# Reading the interface between a helical minibinder and a protein kinase

The target is a protein kinase from Terriglobus saanensis, possibly just one domain of it, and the binder is a 63-residue minibinder.

Target sequence: MLLSGDSIAVLPFLDLTDKMSEEPFADGMTEELIDKLSGVPGLKVPGATSSFYFKGKRIAIADIAKTLGVSYVPDGSVRKSGLMLRVVARLIRADNGYVVWSETYDRPFQDKIWVQDDIASEVTKALRRGVVGSRSEQGK

Starting binder: SELERELRKKIRQYGEYFEAFIEAIKKSKSKKEKRKLIRRLRRRLSTFYFYVKEKLKEIEEEQ

Predicted complex (target, then binder):
Amino acid sequence: MLLSGDSIAVLPFLDLTDKMSEEPFADGMTEELIDKLSGVPGLKVPGATSSFYFKGKRIAIADIAKTLGVSYVPDGSVRKSGLMLRVVARLIRADNGYVVWSETYDRPFQDKIWVQDDIASEVTKALRRGVVGSRSEQGK
Amino acid sequence: SELERELRKKIRQYGEYFEAFIEAIKKSKSKKEKRKLIRRLRRRLSTFYFYVKEKLKEIEEEQ
Repeated sequence: MLLSGDSIAVLPFLDLTDKMSEEPFADGMTEELIDKLSGVPGLKVPGATSSFYFKGKRIAIADIAKTLGVSYVPDGSVRKSGLMLRVVARLIRADNGYVVWSETYDRPFQDKIWVQDDIASEVTKALRRGVVGSRSEQGK
Repeated sequence: SELERELRKKIRQYGEYFEAFIEAIKKSKSKKEKRKLIRRLRRRLSTFYFYVKEKLKEIEEEQ
């Protein structure tokens, strides 16, 4: 898998619903993604305690990445419209702050516990493709 | 205090979320799915316990 190991610190997903009523869902997205990514051989992923330390703090992404010793910082947000959840996930490169990947996932709110697992799995698959591509260029 | 109001709101929100987890466990279709859901719920409870513990410390230190 990753022999030199890319390093990824998942930042807490933001609850952007109108009433800010889905913070547990957003927190759960963060935790599920950490769980999935930690299962990827060769990938270095700080645990949930480290990631949640930065929740609600006004610290630049570059400083967070430096503190956690990581090269990539996925983050995301959760919105709700009627019976649908919209989860946006992004991958940010720590050294330049650019979003190098972004995806949107729309799912029914009714099944939100399964939705968290489903989206975290999809994001993990997508990040593996993006991380592998970036590593190819970085490995030169 | 504002910290106490925030904690009360979070407890209410997470309570609803944990109940949704229990319903998901009840609706699970296999032992394997049920075990995964229970493992996930345990992790959510651990994270929430840490949050409450830290918030209570902040309240204790409030003037």

All structures and outcomes here come from computation, and no affinity has been measured.

The binder lays two helices against a largely helical, acidic surface. On helix 1, K10 pairs with target E23, Q13 hydrogen-bonds to the backbone of target M20, and Y14 and Y17 flank target P24. Binder Y17, A20, F21 and A24 gather around target I113. On helix 2, R40, R43 and R44 form salt bridges along the target's E31, E32 and D35, while E33 reaches target W114 and T47 meets target E31 and F52.

Each trial mutates the template, the best design so far, and is compared with it. Mutations come in pairs, so assigning an outcome to either one is an inference.

## Trial 1: A24I and R44K

With A24I and R44K, the design is a much poorer predicted binder. In the template, A24 sits against target I113 and W114, and R44 bridges to target E31 and E32. The mutant cannot be placed reliably, so its contacts are unknown. One possibility is that isoleucine is too bulky for the space alanine occupies.

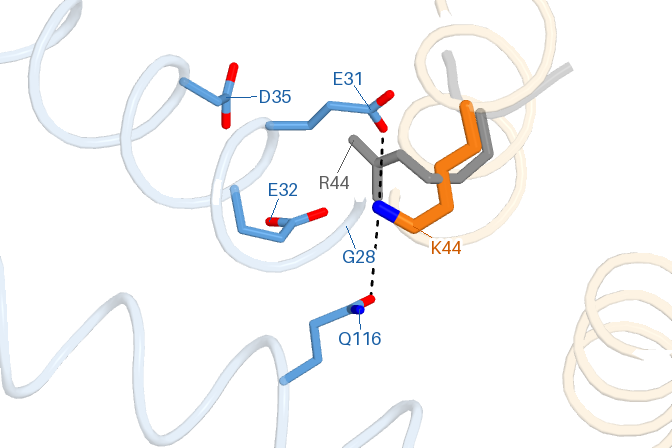
Binder R44K near target E31 and E32, with the old side chain in gray, the new one in orange and target residues in blue. The close-ups each come from a single predicted structure, whose polar contacts are dashed; a bond that most other predictions lack is treated as absent in the text.

## Trial 2: Y17F and E33Q

Y17F with E33Q gives a much poorer predicted binder. F17 keeps the ring's contacts with target P24, I113 and Q116, but has no hydroxyl to bond to Q116. On helix 2, Q33 rests against target W114 without the hydrogen bond that E33 makes. Either polar loss could matter, despite the small changes in shape.

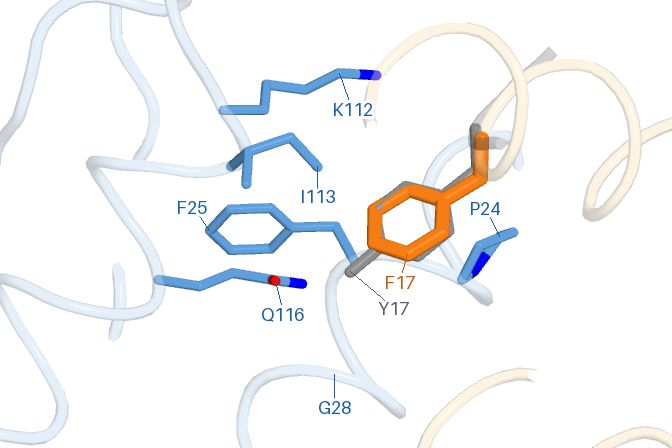
Binder Y17F among target P24, I113 and Q116.

## Trial 3: K36Y and R44S

K36Y and R44S make a better predicted binder, which becomes the template. The binder's K36 has no lasting contact, whereas Y36 lies against target W114 and D117 and hydrogen-bonds to the target's E32, K36 and D117. Tyrosine seems suited to this mix of aromatic and charged neighbours. S44 gives up the arginine's salt bridges and only grazes target E31, so those bridges appear dispensable here. Elsewhere, binder K9 reaches the backbone of target K19, and binder R39 pairs with target D35.

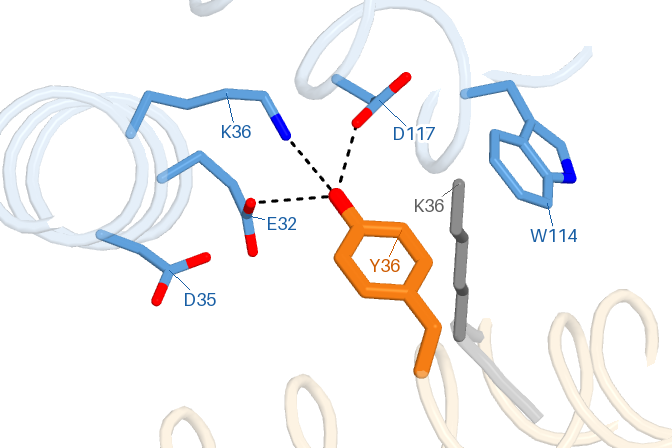
Binder K36Y beside the target's E32, K36, W114 and D117.

## Trial 4: K10N and Y14F

Combining K10N and Y14F yields a poorer predicted binder. On helix 1, K10 bridges to target E23 and D27, while the shorter, neutral N10 hardly reaches E23. F14 loses the tyrosine's hydrogen bond to target D27 and most of its contact with target P24. Both mutations take partners from the same acidic patch, which may explain the decline.

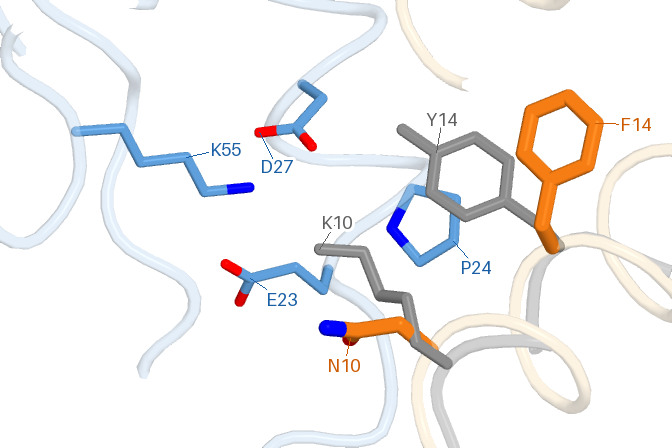
Binder K10N and Y14F near target E23, P24 and D27.

## Trial 5: F21Y and E33K

The design carrying F21Y and E33K is a poorer predicted binder. Position 21 still touches target I113 and position 33 still touches target W114, although binder A24 slips off I113. The contacts explain little. The added hydroxyl finds no target partner, and the charge reversal puts another lysine on an already very basic helix.

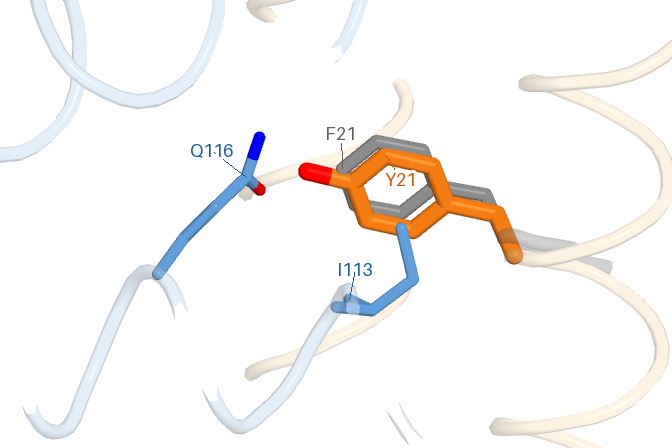
Binder F21Y beside target I113 and Q116.

## Trial 6: Y17I and L37S

Y17I and L37S leave a much poorer predicted binder. I17 only brushes target P24 and I113 and cannot hydrogen-bond to target Q116. On helix 2, serine abandons the contact L37 makes with target W114, and binder E33 and Y36 lose that tryptophan too. Smaller side chains on both helices probably leave this hydrophobic patch poorly covered.

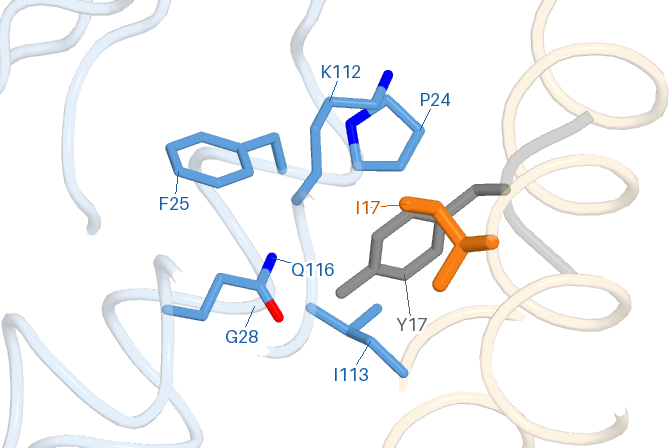
Binder Y17I near target P24, I113 and Q116.

## Trial 7: Y36V and R43V

A poorer predicted binder results from Y36V and R43V. V36 keeps none of the tyrosine's contacts around target E32, W114 and D117, being short and unable to form side-chain hydrogen bonds. V43 exchanges a salt bridge with target D35 for contact with target E31. The emptied site at 36 is a plausible cause, though both changes may contribute.

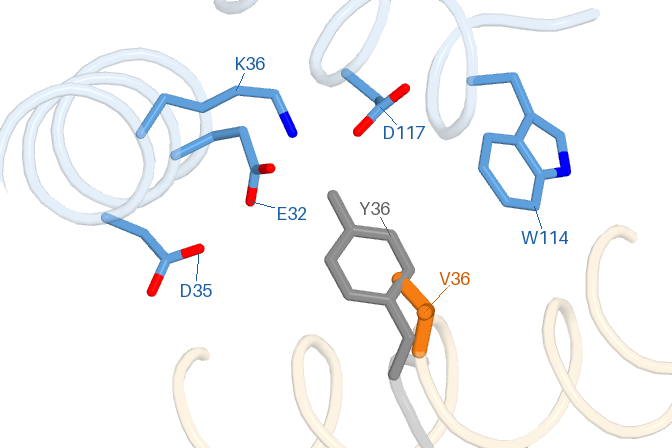
Binder Y36V near target E32, W114 and D117.

## Trial 8: F21Y and R40L

Pairing F21Y with R40L produces a much poorer predicted binder. Y21 again stays against target I113. R40 ties two target helices together, with a salt bridge to E32 and hydrogen bonds to Q116 and the I113 backbone. Leucine can make none of these and merely skims E32. The drop exceeds that in trial 5, which shares F21Y, suggesting that the arginine matters.

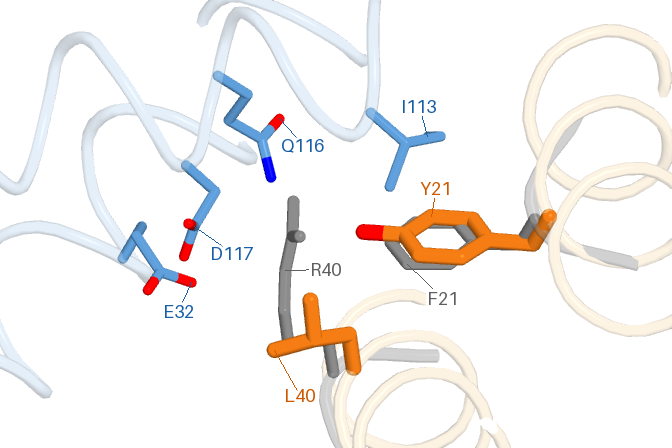
Binder R40L and F21Y around target E32, I113 and Q116.

## Trial 9: Y14S and Y36L

With Y14S and Y36L, the design is a poorer predicted binder. S14 no longer bonds to target D27 and scarcely meets target P24. L36, like valine before it, finds no stable hold on the target, and binder L37 comes away from target W114. Hydrophobicity alone seems unable to replace the reach and hydroxyl of tyrosine at 36.

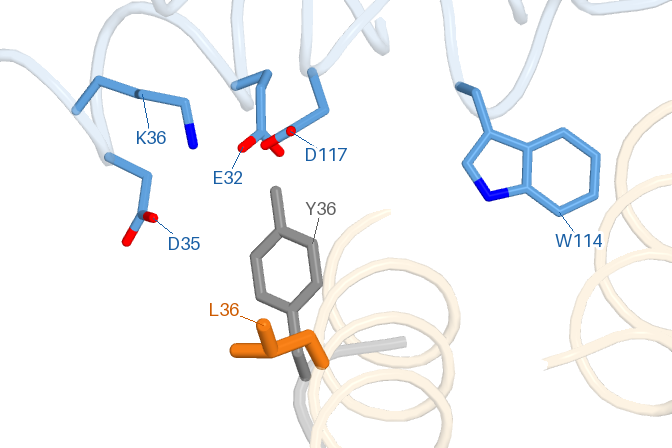
Binder Y36L near target E32, W114 and D117.

## Trial 10: Q13E and Y17A

Q13E plus Y17A makes a poorer predicted binder. E13 touches target S21 and P24 but loses the hydrogen bond to the backbone of target M20, and it brings a negative charge near target E23. A17 gives up target I113 and Q116, retaining only a trace of contact with P24. The contacts do not explain why this pair costs less than the pair containing the gentler Y17F.

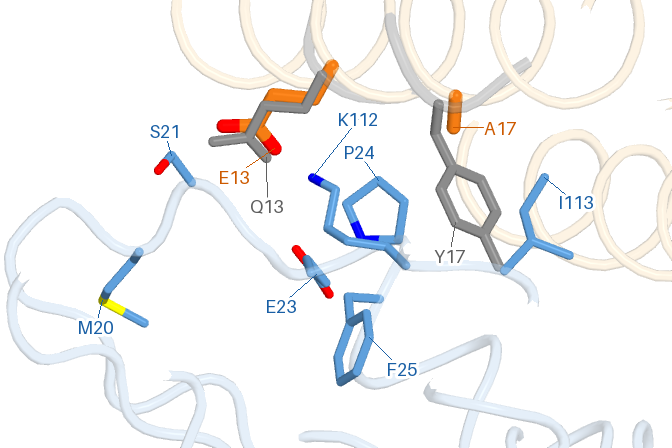
Binder Q13E and Y17A near target M20, E23, P24 and I113.

## Trial 11: K10R and R43H

K10R together with R43H is a better predicted binder, and both mutations carry forward. R10 lies along target E23 in place of the lysine's salt bridges to E23 and D27, and remains near the like-charged target K55. H43 drops the bridge to target D35 and settles against target E31, while binder Y36 gains contact with target E32. The gain has no clear explanation in these contacts, especially as V43 also touches E31 in trial 7.

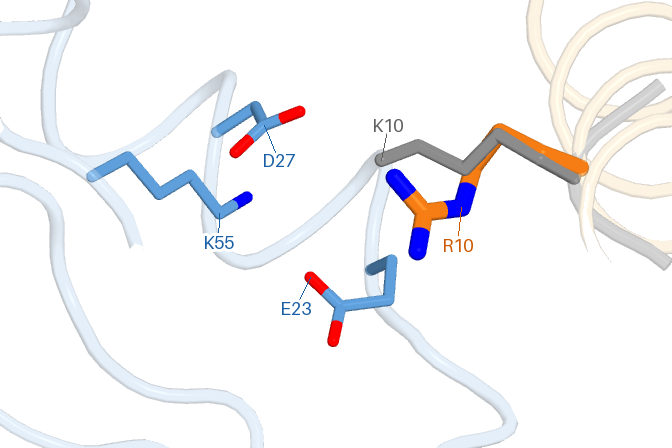
Binder K10R near target E23, D27 and K55.

## Trial 12: Q13N and Y36W

Introducing Q13N and Y36W gives a poorer predicted binder. N13, one carbon shorter than glutamine, touches target S21 and P24 but misses the backbone of target M20. W36 still covers target W114 and D117, yet lacks the tyrosine's hydrogen bonds to target E32 and D117. Both sites appear to need a polar group in just the right place.

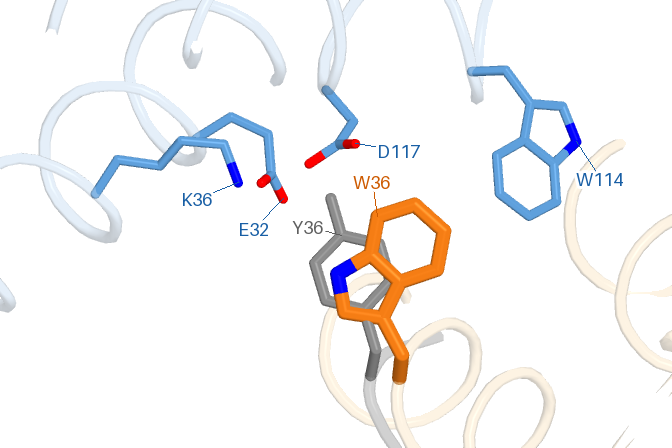
Binder Y36W beside target E32, W114 and D117.

## Trial 13: F21W and A24S

The F21W and A24S design is a much poorer predicted binder. W21 keeps contact with target I113, and S24 touches it more than alanine does. However, binder Y17 loses its packing against target Q116, and binder Y36 against target E32. The larger ring may crowd the interface, and serine, which favors helices less than alanine, may unsettle helix 1.

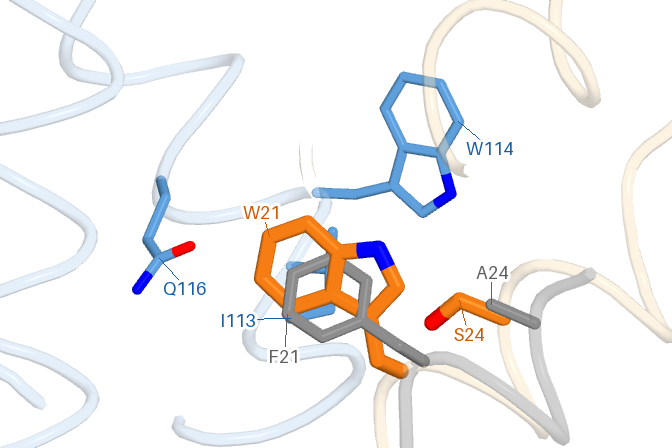
Binder F21W and A24S near target I113, W114 and Q116.

## Trial 14: F21I and Y51K

F21I and Y51K yield a better predicted binder, the new template. I21 maintains the contact with target I113 using a smaller hydrophobic side chain. On helix 2, Y51 has no persistent partner, whereas K51 forms salt bridges with target E23 and D27, despite lying close to target K55. The charge match is an attractive explanation, though a better fit at 21 could also contribute. Binder K9 additionally bonds to the backbone of target M20.

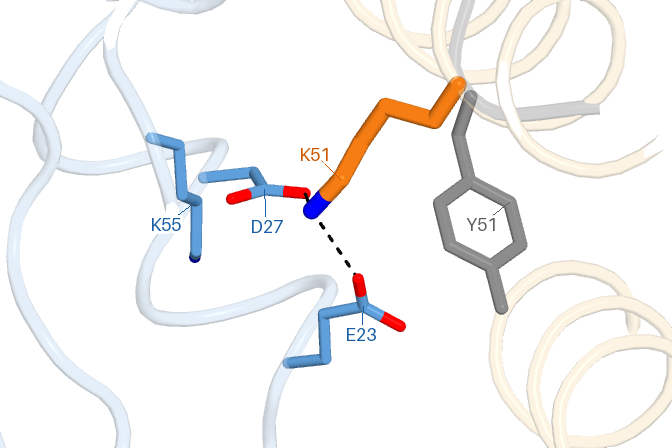
Binder Y51K near target E23, D27 and K55.

## Trial 15: K9L and L37F

With K9L and L37F, the result is a poorer predicted binder. Leucine cannot donate the hydrogen bonds that K9 makes to the backbone of target K19 and M20, and it loses touch with that loop. F37 keeps target W114 and adds target I113, while binder H43 leaves target E31. Any benefit from the larger ring seems insufficient to offset these losses.

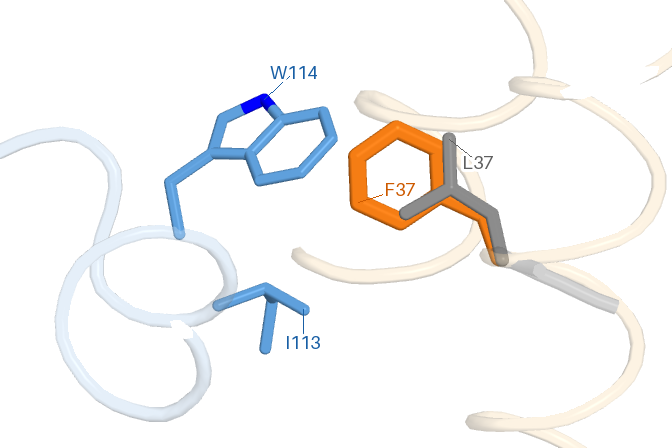
Binder L37F beside target I113 and W114.

## Trial 16: Q13K and R40V

Q13K alongside R40V is a poorer predicted binder. K13 stays against target S21 and P24 without glutamine's bond to the backbone of target M20. V40 forfeits the arginine's salt bridge and hydrogen bonds, making only faint contact with target E32 and Q116. Binder R39 now pairs with E32, and binder Y36 bonds to the backbone of target I113, which may partly cushion the loss.

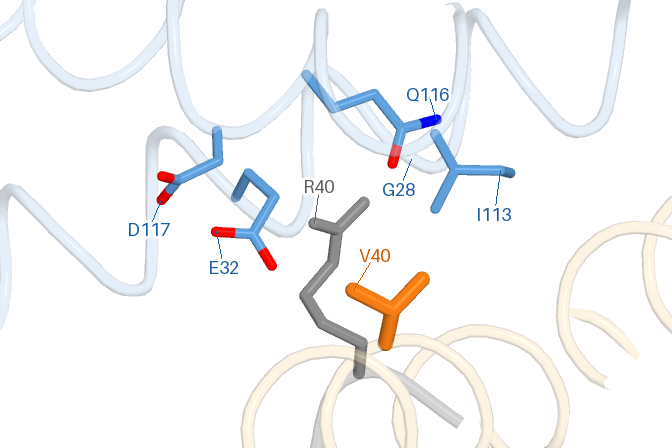
Binder R40V near target E32, I113 and Q116.

## Trial 17: R10Q and I21R

A much poorer predicted binder comes from R10Q and I21R. In this template R10 forms a salt bridge with target E23, which neutral Q10 hardly contacts. R21 touches target I113 and adds a hydrogen bond to target Q116, but binder Y17 loses I113. Placing a long, charged side chain at this hydrophobic spot may cost more than the new bond returns.

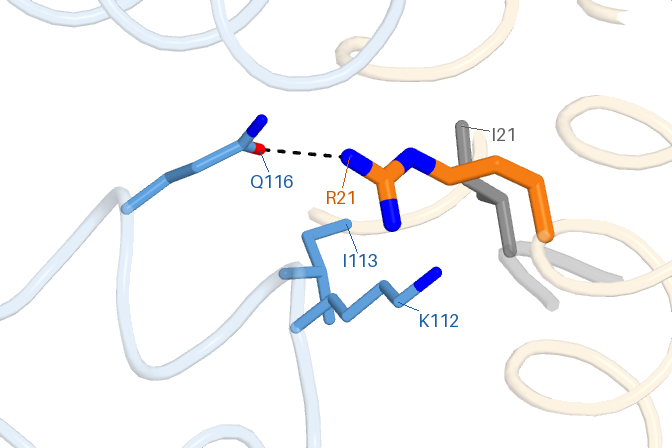
Binder I21R near target K112, I113 and Q116.

## Trial 18: Y36W and K51F

Y36W and K51F make a much poorer predicted binder. W36 spreads across target E32, I113, W114 and D117 but again lacks the tyrosine's hydrogen bonds, and binder R40 loses its bonds to target I113 and Q116. F51 gives up the salt bridges to target E23 and D27 and makes no lasting contact. The fall is steeper than with Y36W in trial 12, consistent with a useful role for K51.

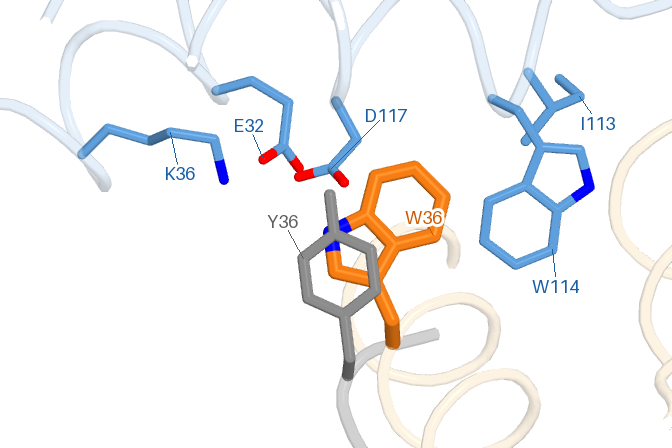
Binder Y36W among target E32, I113, W114 and D117.

## The final design

The best design is the one from trial 14, carrying K10R, F21I, K36Y, R43H, R44S and Y51K. It is a much better predicted binder than the start, and its interface is modelled with confidence.

Final binder: SELERELRKRIRQYGEYFEAIIEAIKKSKSKKEKRYLIRRLRHSLSTFYFKVKEKLKEIEEEQ

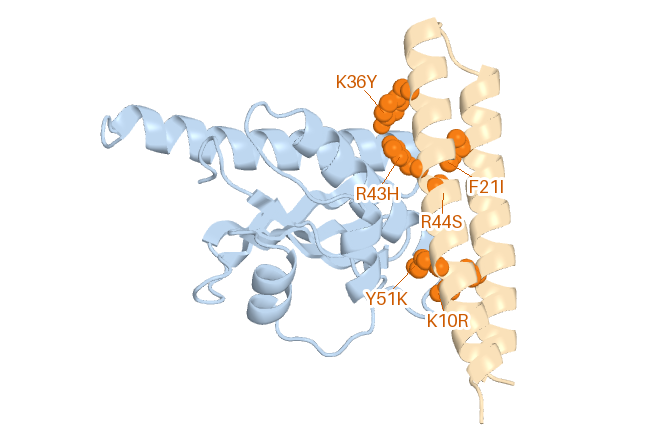
The whole final complex, with the target in pale blue, the binder in pale orange and side chains that differ from the start as orange spheres.

## What this target wants from a binder

Around target I113 and W114, the predictions favor modest hydrophobic side chains: isoleucine at binder position 21, leucine at 37 and a small alanine at 24. Next to these, they favor tyrosines at 17 and 36 and arginine at 40, which combine packing with polar bonds to target E32, Q116 and D117.

At target E23 and D27, they favor positive charges at binder positions 10 and 51, plus the hydroxyl of Y14. Binder K9 and Q13 hold the backbone of the target's K19 and M20 loop. In the final model, binder E33 also touches target W114, binder T47 bonds to target E31, and binder F50 rests against target T49, F52 and Y53. Not every salt bridge is needed, since histidine at 43 and serine at 44 both appear in improved designs.

With the caution that no mutation is tested alone, the predictions argue against tyrosine, tryptophan or arginine at 21, neutral residues at 10, aliphatic residues at 40, and replacing the tyrosines at 14, 17 or 36, even with another aromatic ring.